# Mutating a minibinder against MraZ

The target was the bacterial transcriptional regulator MraZ.

Target sequence: MNGFLGRYEHQMDEKGRVSLPSAFRRAVKGDRFVLLQWEPPYLTLFTPEVWGEVQARLVDFRKSERGAWHHVREILSTAVEVGPDKQGRILVPSWLQESANLGGTVLLNGNIDRIEIWDPATYDTTVRKAAGADLAQVAHRIFG

Starting minibinder sequence: SNLSPEERARLEKELAELEAAMAEMGEEFRTKYAGKEEAPGYKELSAEHKKKHARSYEIRRLLA

The predicted pose of the binder on its target:
């Protein structure tokens, strides 16, 4: 199993194209992803395999949690298939760029079974402040 | 930093207002305009967002 690991800063061009890090491209078998705003303030890229698992869980959730399905409908409405071009770049639709405040430099974060795309400033305030002096301790609790 | 405390406070307040506005706009992009770039109002909202985003980055550079 090859997870997505590491944090990379890449440039997004005016059209919304951003290169996937070579490490992330090596971690997948295929070249298709599902891009959506799964959880603000960032965007998520799922592989087809993980997306299939997510869809199965969503169908089960709809059966048992009908009242919450409207939130899921809104998430799903943002979903689009993307894949890297010959230069290894993916296209982020403009409404997703704007929804996640992306422009210029973007941060691609490997999150094991998915890739996250962040505005770097938002990442710093959201993740670094929360993880501050505790980052090494969290890593220790996971690895021992 | 080269900013006075008053200049820094003013910029921090403006940045917070921009971030709040952009968060509200993000919800609008997701709910009204996902896949609907041709819809009435999209280009106007997009242009407004670009102005706020650019200003927010300018402020972050000044505060750095």
């Amino acid at each position: 199993m090859n997870g997505f690991l590491g944090r990379y800063e890449h440039q997004m061009d005016e059209k919304g194209r951003v290169s996937l890090p070579s490490a992330f491209r090596r971690a997948v078998k295929g070249d298709r992803f599902v891009l959506l705003q799964w959880e603000p303030p960032y965007l998520t890229l799922f592989t087809p395999e993980v997306w299939g698992e997510v869809q199965a869980r969503l169908v089960d959730f709809r059966k048992s949690e009908r009242g919450a399905w409207h939130h899921v409908r809104e998430i799903l409405s943002t979903a689009v298939e993307v894949g890297p071009d010959k230069q290894g770049r993916i296209l982020v639709p403009s409404w997703l760029q704007e929804s996640a405040n992306l422009g210029g430099t973007v941060l691609l974060n490997g999150n094991i079974d998915r890739i996250e795309i962040w505005d770097p400033a938002t990442y710093d305030t959201t993740v670094r402040k929360a993880a501050g002096a505790d980052l090494a301790q969290v890593a220790h609790r996971i690895f021992g | 930093s080269n900013l006075s405390p008053e200049e820094r406070a003013r910029l921090e307040k403006e940045l917070a207002e921009l971030e709040a506005a952009m968060a509200e706009m993000g919800e609008e992009f997701r709910t009204k305009y996902a896949g609907k770039e041709e819809a009435p109002g999209y280009k106007e909202l997009s242009a407004e967002h670009k102005k706020k985003h650019a200003r927010s980055y300018e402020i972050r550079r000044l505060l750095a």

All structures and binding effects described here were inferred by computation, and none was measured.

Variant 1. The mutations M22N, R30S and Y33W were predicted to weaken binding, so the starting design remained the template, the best design so far. In the binder's first helix, M22 had rested against target N101, while R30 had hydrogen-bonded to target Q37 and S99 and touched T78. Y33, in the binder's loop, had only grazed target W95. The variant could not be placed reliably on MraZ. Serine may have been too short to replace arginine, although any of the mutations could have contributed.

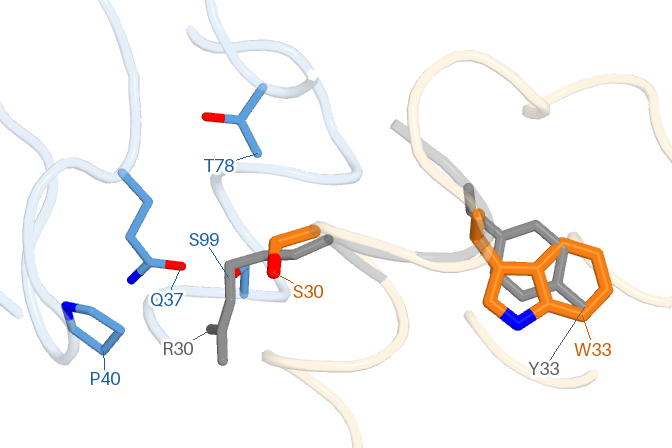
R30S and Y33W overlaid on the template pose near target Q37, T78 and S99, with old side chains gray, new ones orange and target residues blue. Only one of the repeated predictions is pictured each time, with dashes for its possible hydrogen bonds; only those that persist from model to model count as bonds in the text.

Variant 2. With F29Y, R30H and H53N, the binder was less likely to bind, by the model. F29, in the first helix, had lain against target E98 and S99, and H53, in the second, had hydrogen-bonded to the backbone of target N101. No dependable complex emerged. The replacements could all form hydrogen bonds in principle, but these need the right distance and angle, which the shorter side chains at 30 and 53 may have missed.

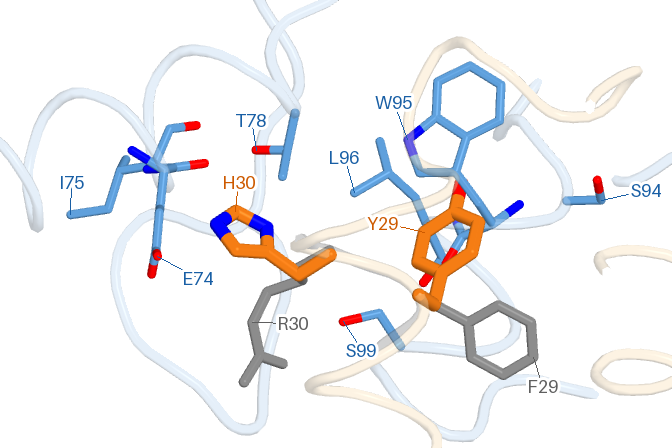
R30H and F29Y overlaid on the template pose, near target E74, T78, W95 and S99.

Variant 3. Combining A34P with K50R gave weaker predicted binding. Loop residue A34 had touched target W95, and K50, in the second helix, had only brushed target E98. Proline restricts the backbone, while arginine keeps lysine's charge in a bulkier group. The variant's position was uncertain, so its contacts could not show which change mattered.

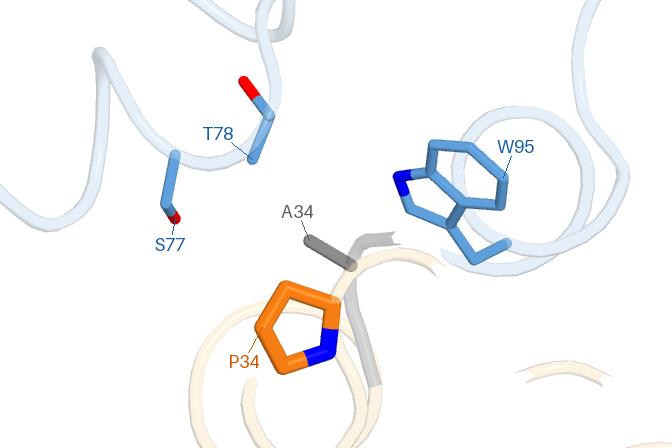
A34P overlaid on the template pose, beside target S77, T78 and W95.

Variant 4. A binder carrying R30I and R60P was predicted to bind more weakly. Isoleucine could not supply R30's side-chain hydrogen bonds, and proline replaced a second-helix arginine that had leaned on target A121. Because proline lacks the backbone hydrogen that a helix uses for bonding, it may also have frayed that helix. There was no trustworthy complex against which to check either idea.

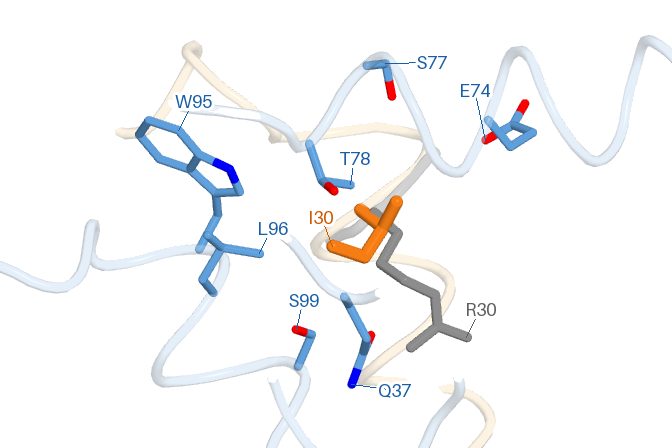
R30I among target Q37, E74, T78 and S99.

Variant 5. Y33I and R60K together made binding less likely, by the model, and left the binder's placement unresolved. The original contacts had been modest, with Y33 at the edge of target W95 and R60 against target A121, and they did not readily explain the loss. One possibility was that the tyrosine helped to shape the binder's own loop.

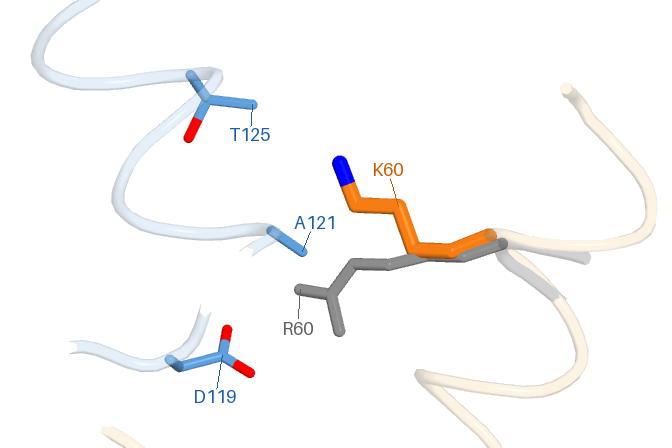
R60K overlaid on the template pose, near target D119, A121 and T125.

Variant 6. Predicted binding weakened with Y33L, E37F and Y42N. Loop residue E37 had hydrogen-bonded to target S94 and touched W95. Y42, in the second helix, had hydrogen-bonded to target S94, E98 and the backbone of W95. Phenylalanine has no polar side-chain group, and asparagine reaches much less far than tyrosine, so this network was plausibly lost. The model offered no reliable arrangement in its place.

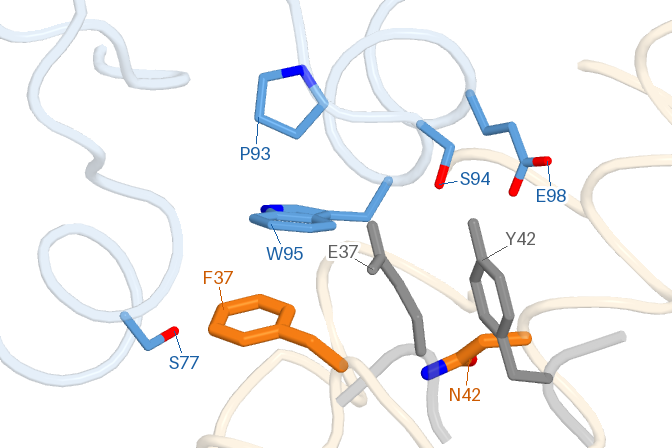
E37F and Y42N beside target S94, W95 and E98.

Variant 7. The combination of R30Q, Y33M and Y57R was less likely to bind, by the model, and had no well-defined position on MraZ. Y57, in the second helix, had hydrogen-bonded to target D119. Arginine might seem a natural partner for that aspartate, but any attraction apparently fell short of offsetting the other effects, which included removing the charge at binder position 30 and the ring at 33.

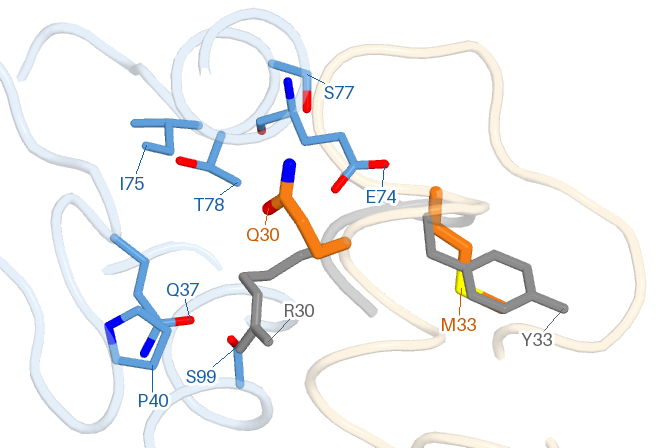
R30Q and Y33M overlaid on the template pose, near target Q37, E74, T78 and S99.

Variant 8. M22V and R30L produced a binder predicted to bind more weakly, with new contacts too uncertain to interpret. Valine is shorter than the methionine that had reached target N101, and less suited to a helix. Leucine suits a helix but could not reproduce R30's hydrogen bonds to target Q37 and S99. Hydrocarbon side chains may have been a poor match for these polar partners.

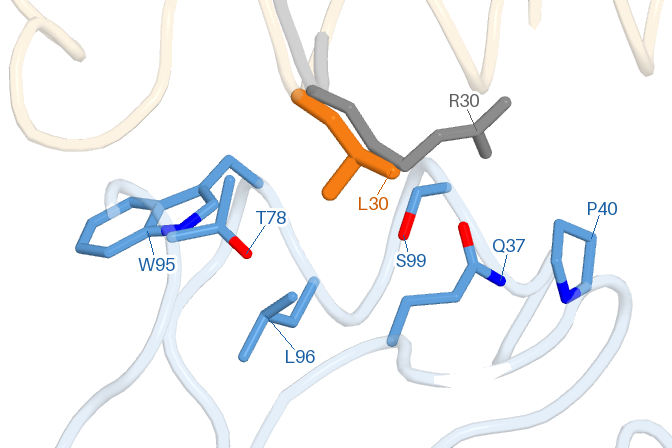
R30L among target Q37, P40, T78 and S99.

Variant 9. Introducing F29W, R30L and G35F lowered the modelled likelihood of binding, and the starting design was still the template. Besides removing R30's polar group, the variant enlarged the ring beside target E98 and S99 and replaced a loop glycine that had scarcely reached target W95. Crowding or loop strain was conceivable, but no convincing complex was found.

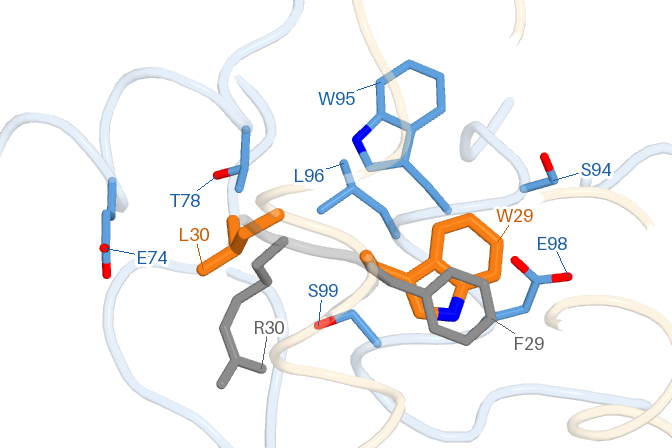
R30L and F29W overlaid on the template pose, near target T78, W95, E98 and S99.

Variant 10. With G26M and H49R, the binder was predicted to bind more tightly, and it became the template. In the first helix, G26 had hardly met target S99, whereas methionine lay against both E98 and S99. In the second, R49 kept histidine's hydrogen bonds to target N101 and the E98 backbone and added a salt bridge to E98. Both the charge pairing and the extra packing could have helped.

The binder also shifted. Its F29 reached target W95, and its R30 left target Q37 and T78 for S77. Binder E27 came close to target E74, a potentially repulsive meeting of negative charges.

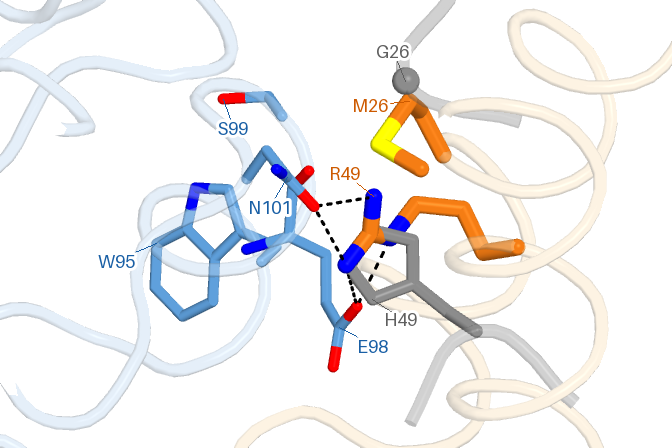
H49R and G26M beside target W95, E98, S99 and N101.

Variant 11. M26A, A34P and Y57K made the binder far more likely to bind, by the model, and all were carried forward. In the loop, alanine had touched only target W95, but the proline ring nestled against S77, T78 and W95. Binder A26 kept contact with target S99 and gave up E98. Binder Y57 had by then been resting on target T122, while the new lysine merely skimmed G103.

The binder moved again, bringing M22, F29 and R30 back against target N101, S99 and Q37, respectively. Binder E27 drew away from target E74, and the recent contacts of F29 with W95 and R30 with S77 disappeared. A34P had also been part of the losing variant 3, so any benefit from it probably depended on the accompanying residues.

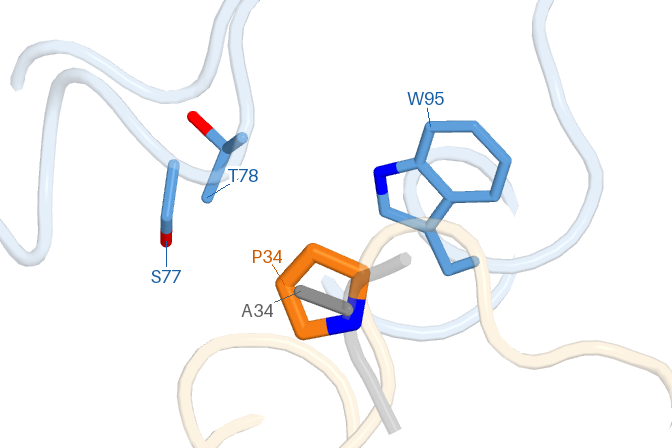
A34P beside target S77, T78 and W95, with the previous binder overlaid on the new pose.

Variant 12. The set F29Q, R49K and R60D was predicted to bind far more weakly than the new template. There, R49 had formed a salt bridge with target E98 and hydrogen bonds to N101 and the L102 backbone. Lysine kept the charge but lacked the broad tip that lets arginine engage several partners. The binder also lost its ring at 29 and reversed its charge beside target A121. With no reliable complex, the causes could not be separated.

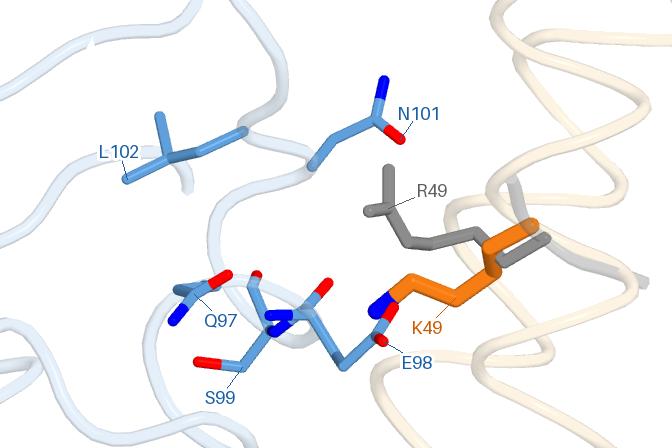
R49K overlaid on the template pose, near target E98, N101 and L102.

Variant 13. K51R and A54R left predicted binding about the same and were not kept. Neither second-helix position made a steady contact with MraZ before or after mutation. Binder E37 gained a hydrogen bond to the backbone of target S94 without evident benefit. Extra arginines seemed to offer little where they had no partner.

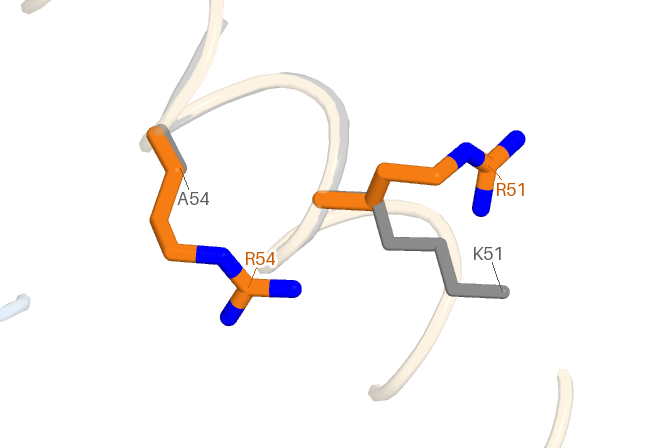
K51R and A54R, with no target residue near enough to be drawn.

Variant 14. P34V and R49H made binding far less likely, by the model, and the binder had no settled position. Valine lacked the backbone constraint of the proline that had fitted against target S77, T78 and W95. Histidine, the original residue at 49, is mostly uncharged and would probably have lost the salt bridge to target E98. The result suggested that at least one of P34 and R49 was important to this template.

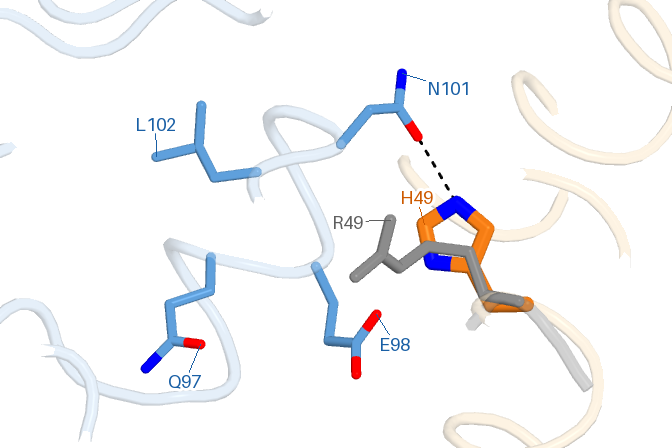
R49H near target Q97, E98, N101 and L102.

Variant 15. A binder with K13E, M22Q and E27A, all in the first helix, was predicted to bind more tightly and became the template. M22 had simply touched target N101, whereas the similarly sized glutamine kept that contact and added a hydrogen bond through its amide. Binder R30 also gained hydrogen bonds to the side chain and backbone of target Q37. Positions 13 and 27 had no steady target contacts in either design. Removing E27's charge may have eased longer-range repulsion from target E74, but no mutation was tested alone.

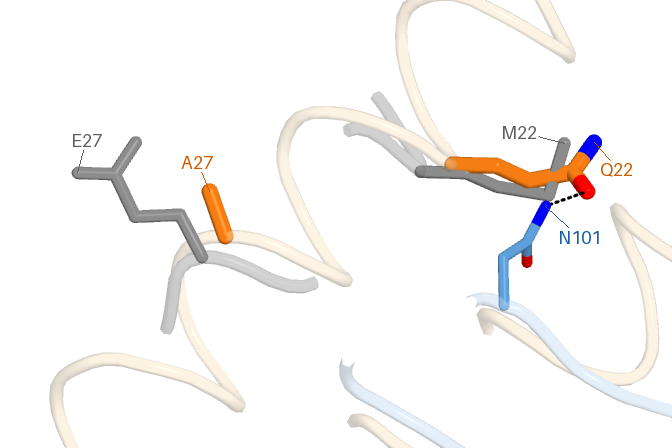
M22Q and E27A, shown with target N101.

Variant 16. Predicted binding was far weaker with F29G and R49E. Glycine removed the ring that had covered target E98 and S99 and may have loosened the first helix. Glutamate put a negative charge where R49 had paired with the negative E98 of the target. Repulsion was a reasonable inference, although the variant could not be positioned with confidence.

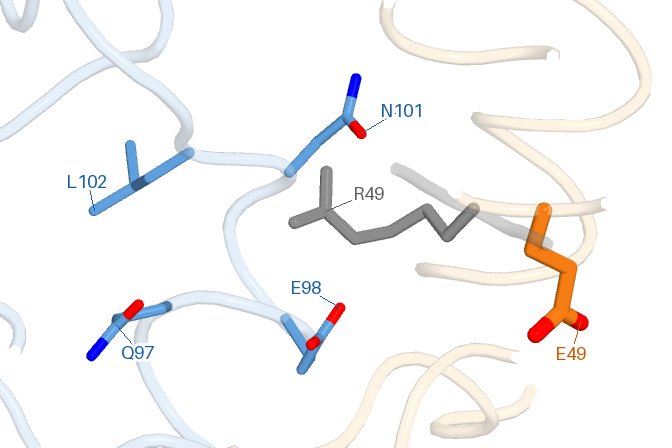
R49E overlaid on the template pose, near target Q97, E98, N101 and L102.

Variant 17. With F29K, R30H and P34G, the binder was far less likely to bind, by the model, and the template was retained. R30 had hydrogen-bonded to target Q37, touched P40 and formed a salt bridge with E74, a combination that histidine was unlikely to match. The variant also gave up F29's aromatic surface and exchanged a rigid loop proline for flexible glycine. Any of these losses could have explained the lack of a credible complex.

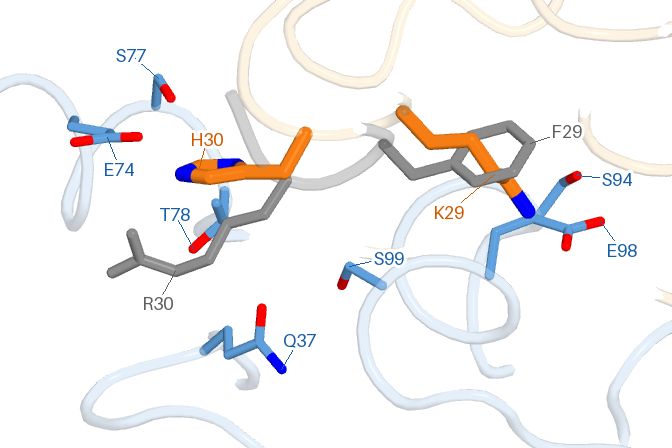
R30H and F29K overlaid on the template pose, near target Q37, E74, E98 and S99.

The best design overall was variant 15, which differed from the start by K13E, M22Q, G26A, E27A, A34P, H49R and Y57K. It was predicted to bind far more tightly than the starting design, through a confidently modelled interface.

Final sequence: SNLSPEERARLEEELAELEAAQAEMAAEFRTKYPGKEEAPGYKELSAERKKKHARSKEIRRLLA

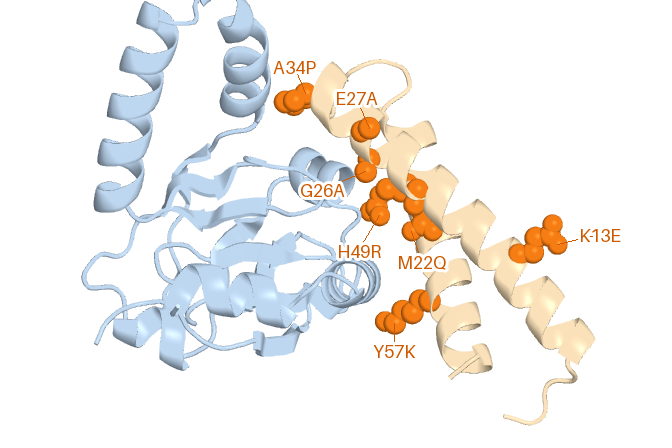
The final complex, with MraZ pale blue, the binder pale orange and side chains that differ from the start as orange spheres.

The predictions favored a binder that surrounded the target stretch from S94 to G103. Target E98 took positive partners, binder R49 and K50, and a hydrogen bond from S46. Target N101 took hydrogen bonds from binder Q22, R49 and H53, the last of which also reached target D119. The binder's aromatic F29 and small A26 lay against target S99, while P34, E37 and Y42 gathered around target W95, with the tyrosine also bonding to S94. On a neighboring patch, the long, positive R30 of the binder linked target Q37 and E74.

The predictions went against every variant that replaced binder F29, R30 or Y33, or that removed P34 or R49 once they were present, and extra arginines away from the interface brought no gain. Because mutations always came in groups, these preferences remained inferences. Overall, the model favored arginine at 30 and 49, phenylalanine at 29, an amide at 22 and, alongside alanine at 26, proline at 34. It disfavored variants that shortened those arginines or removed or reversed their charge.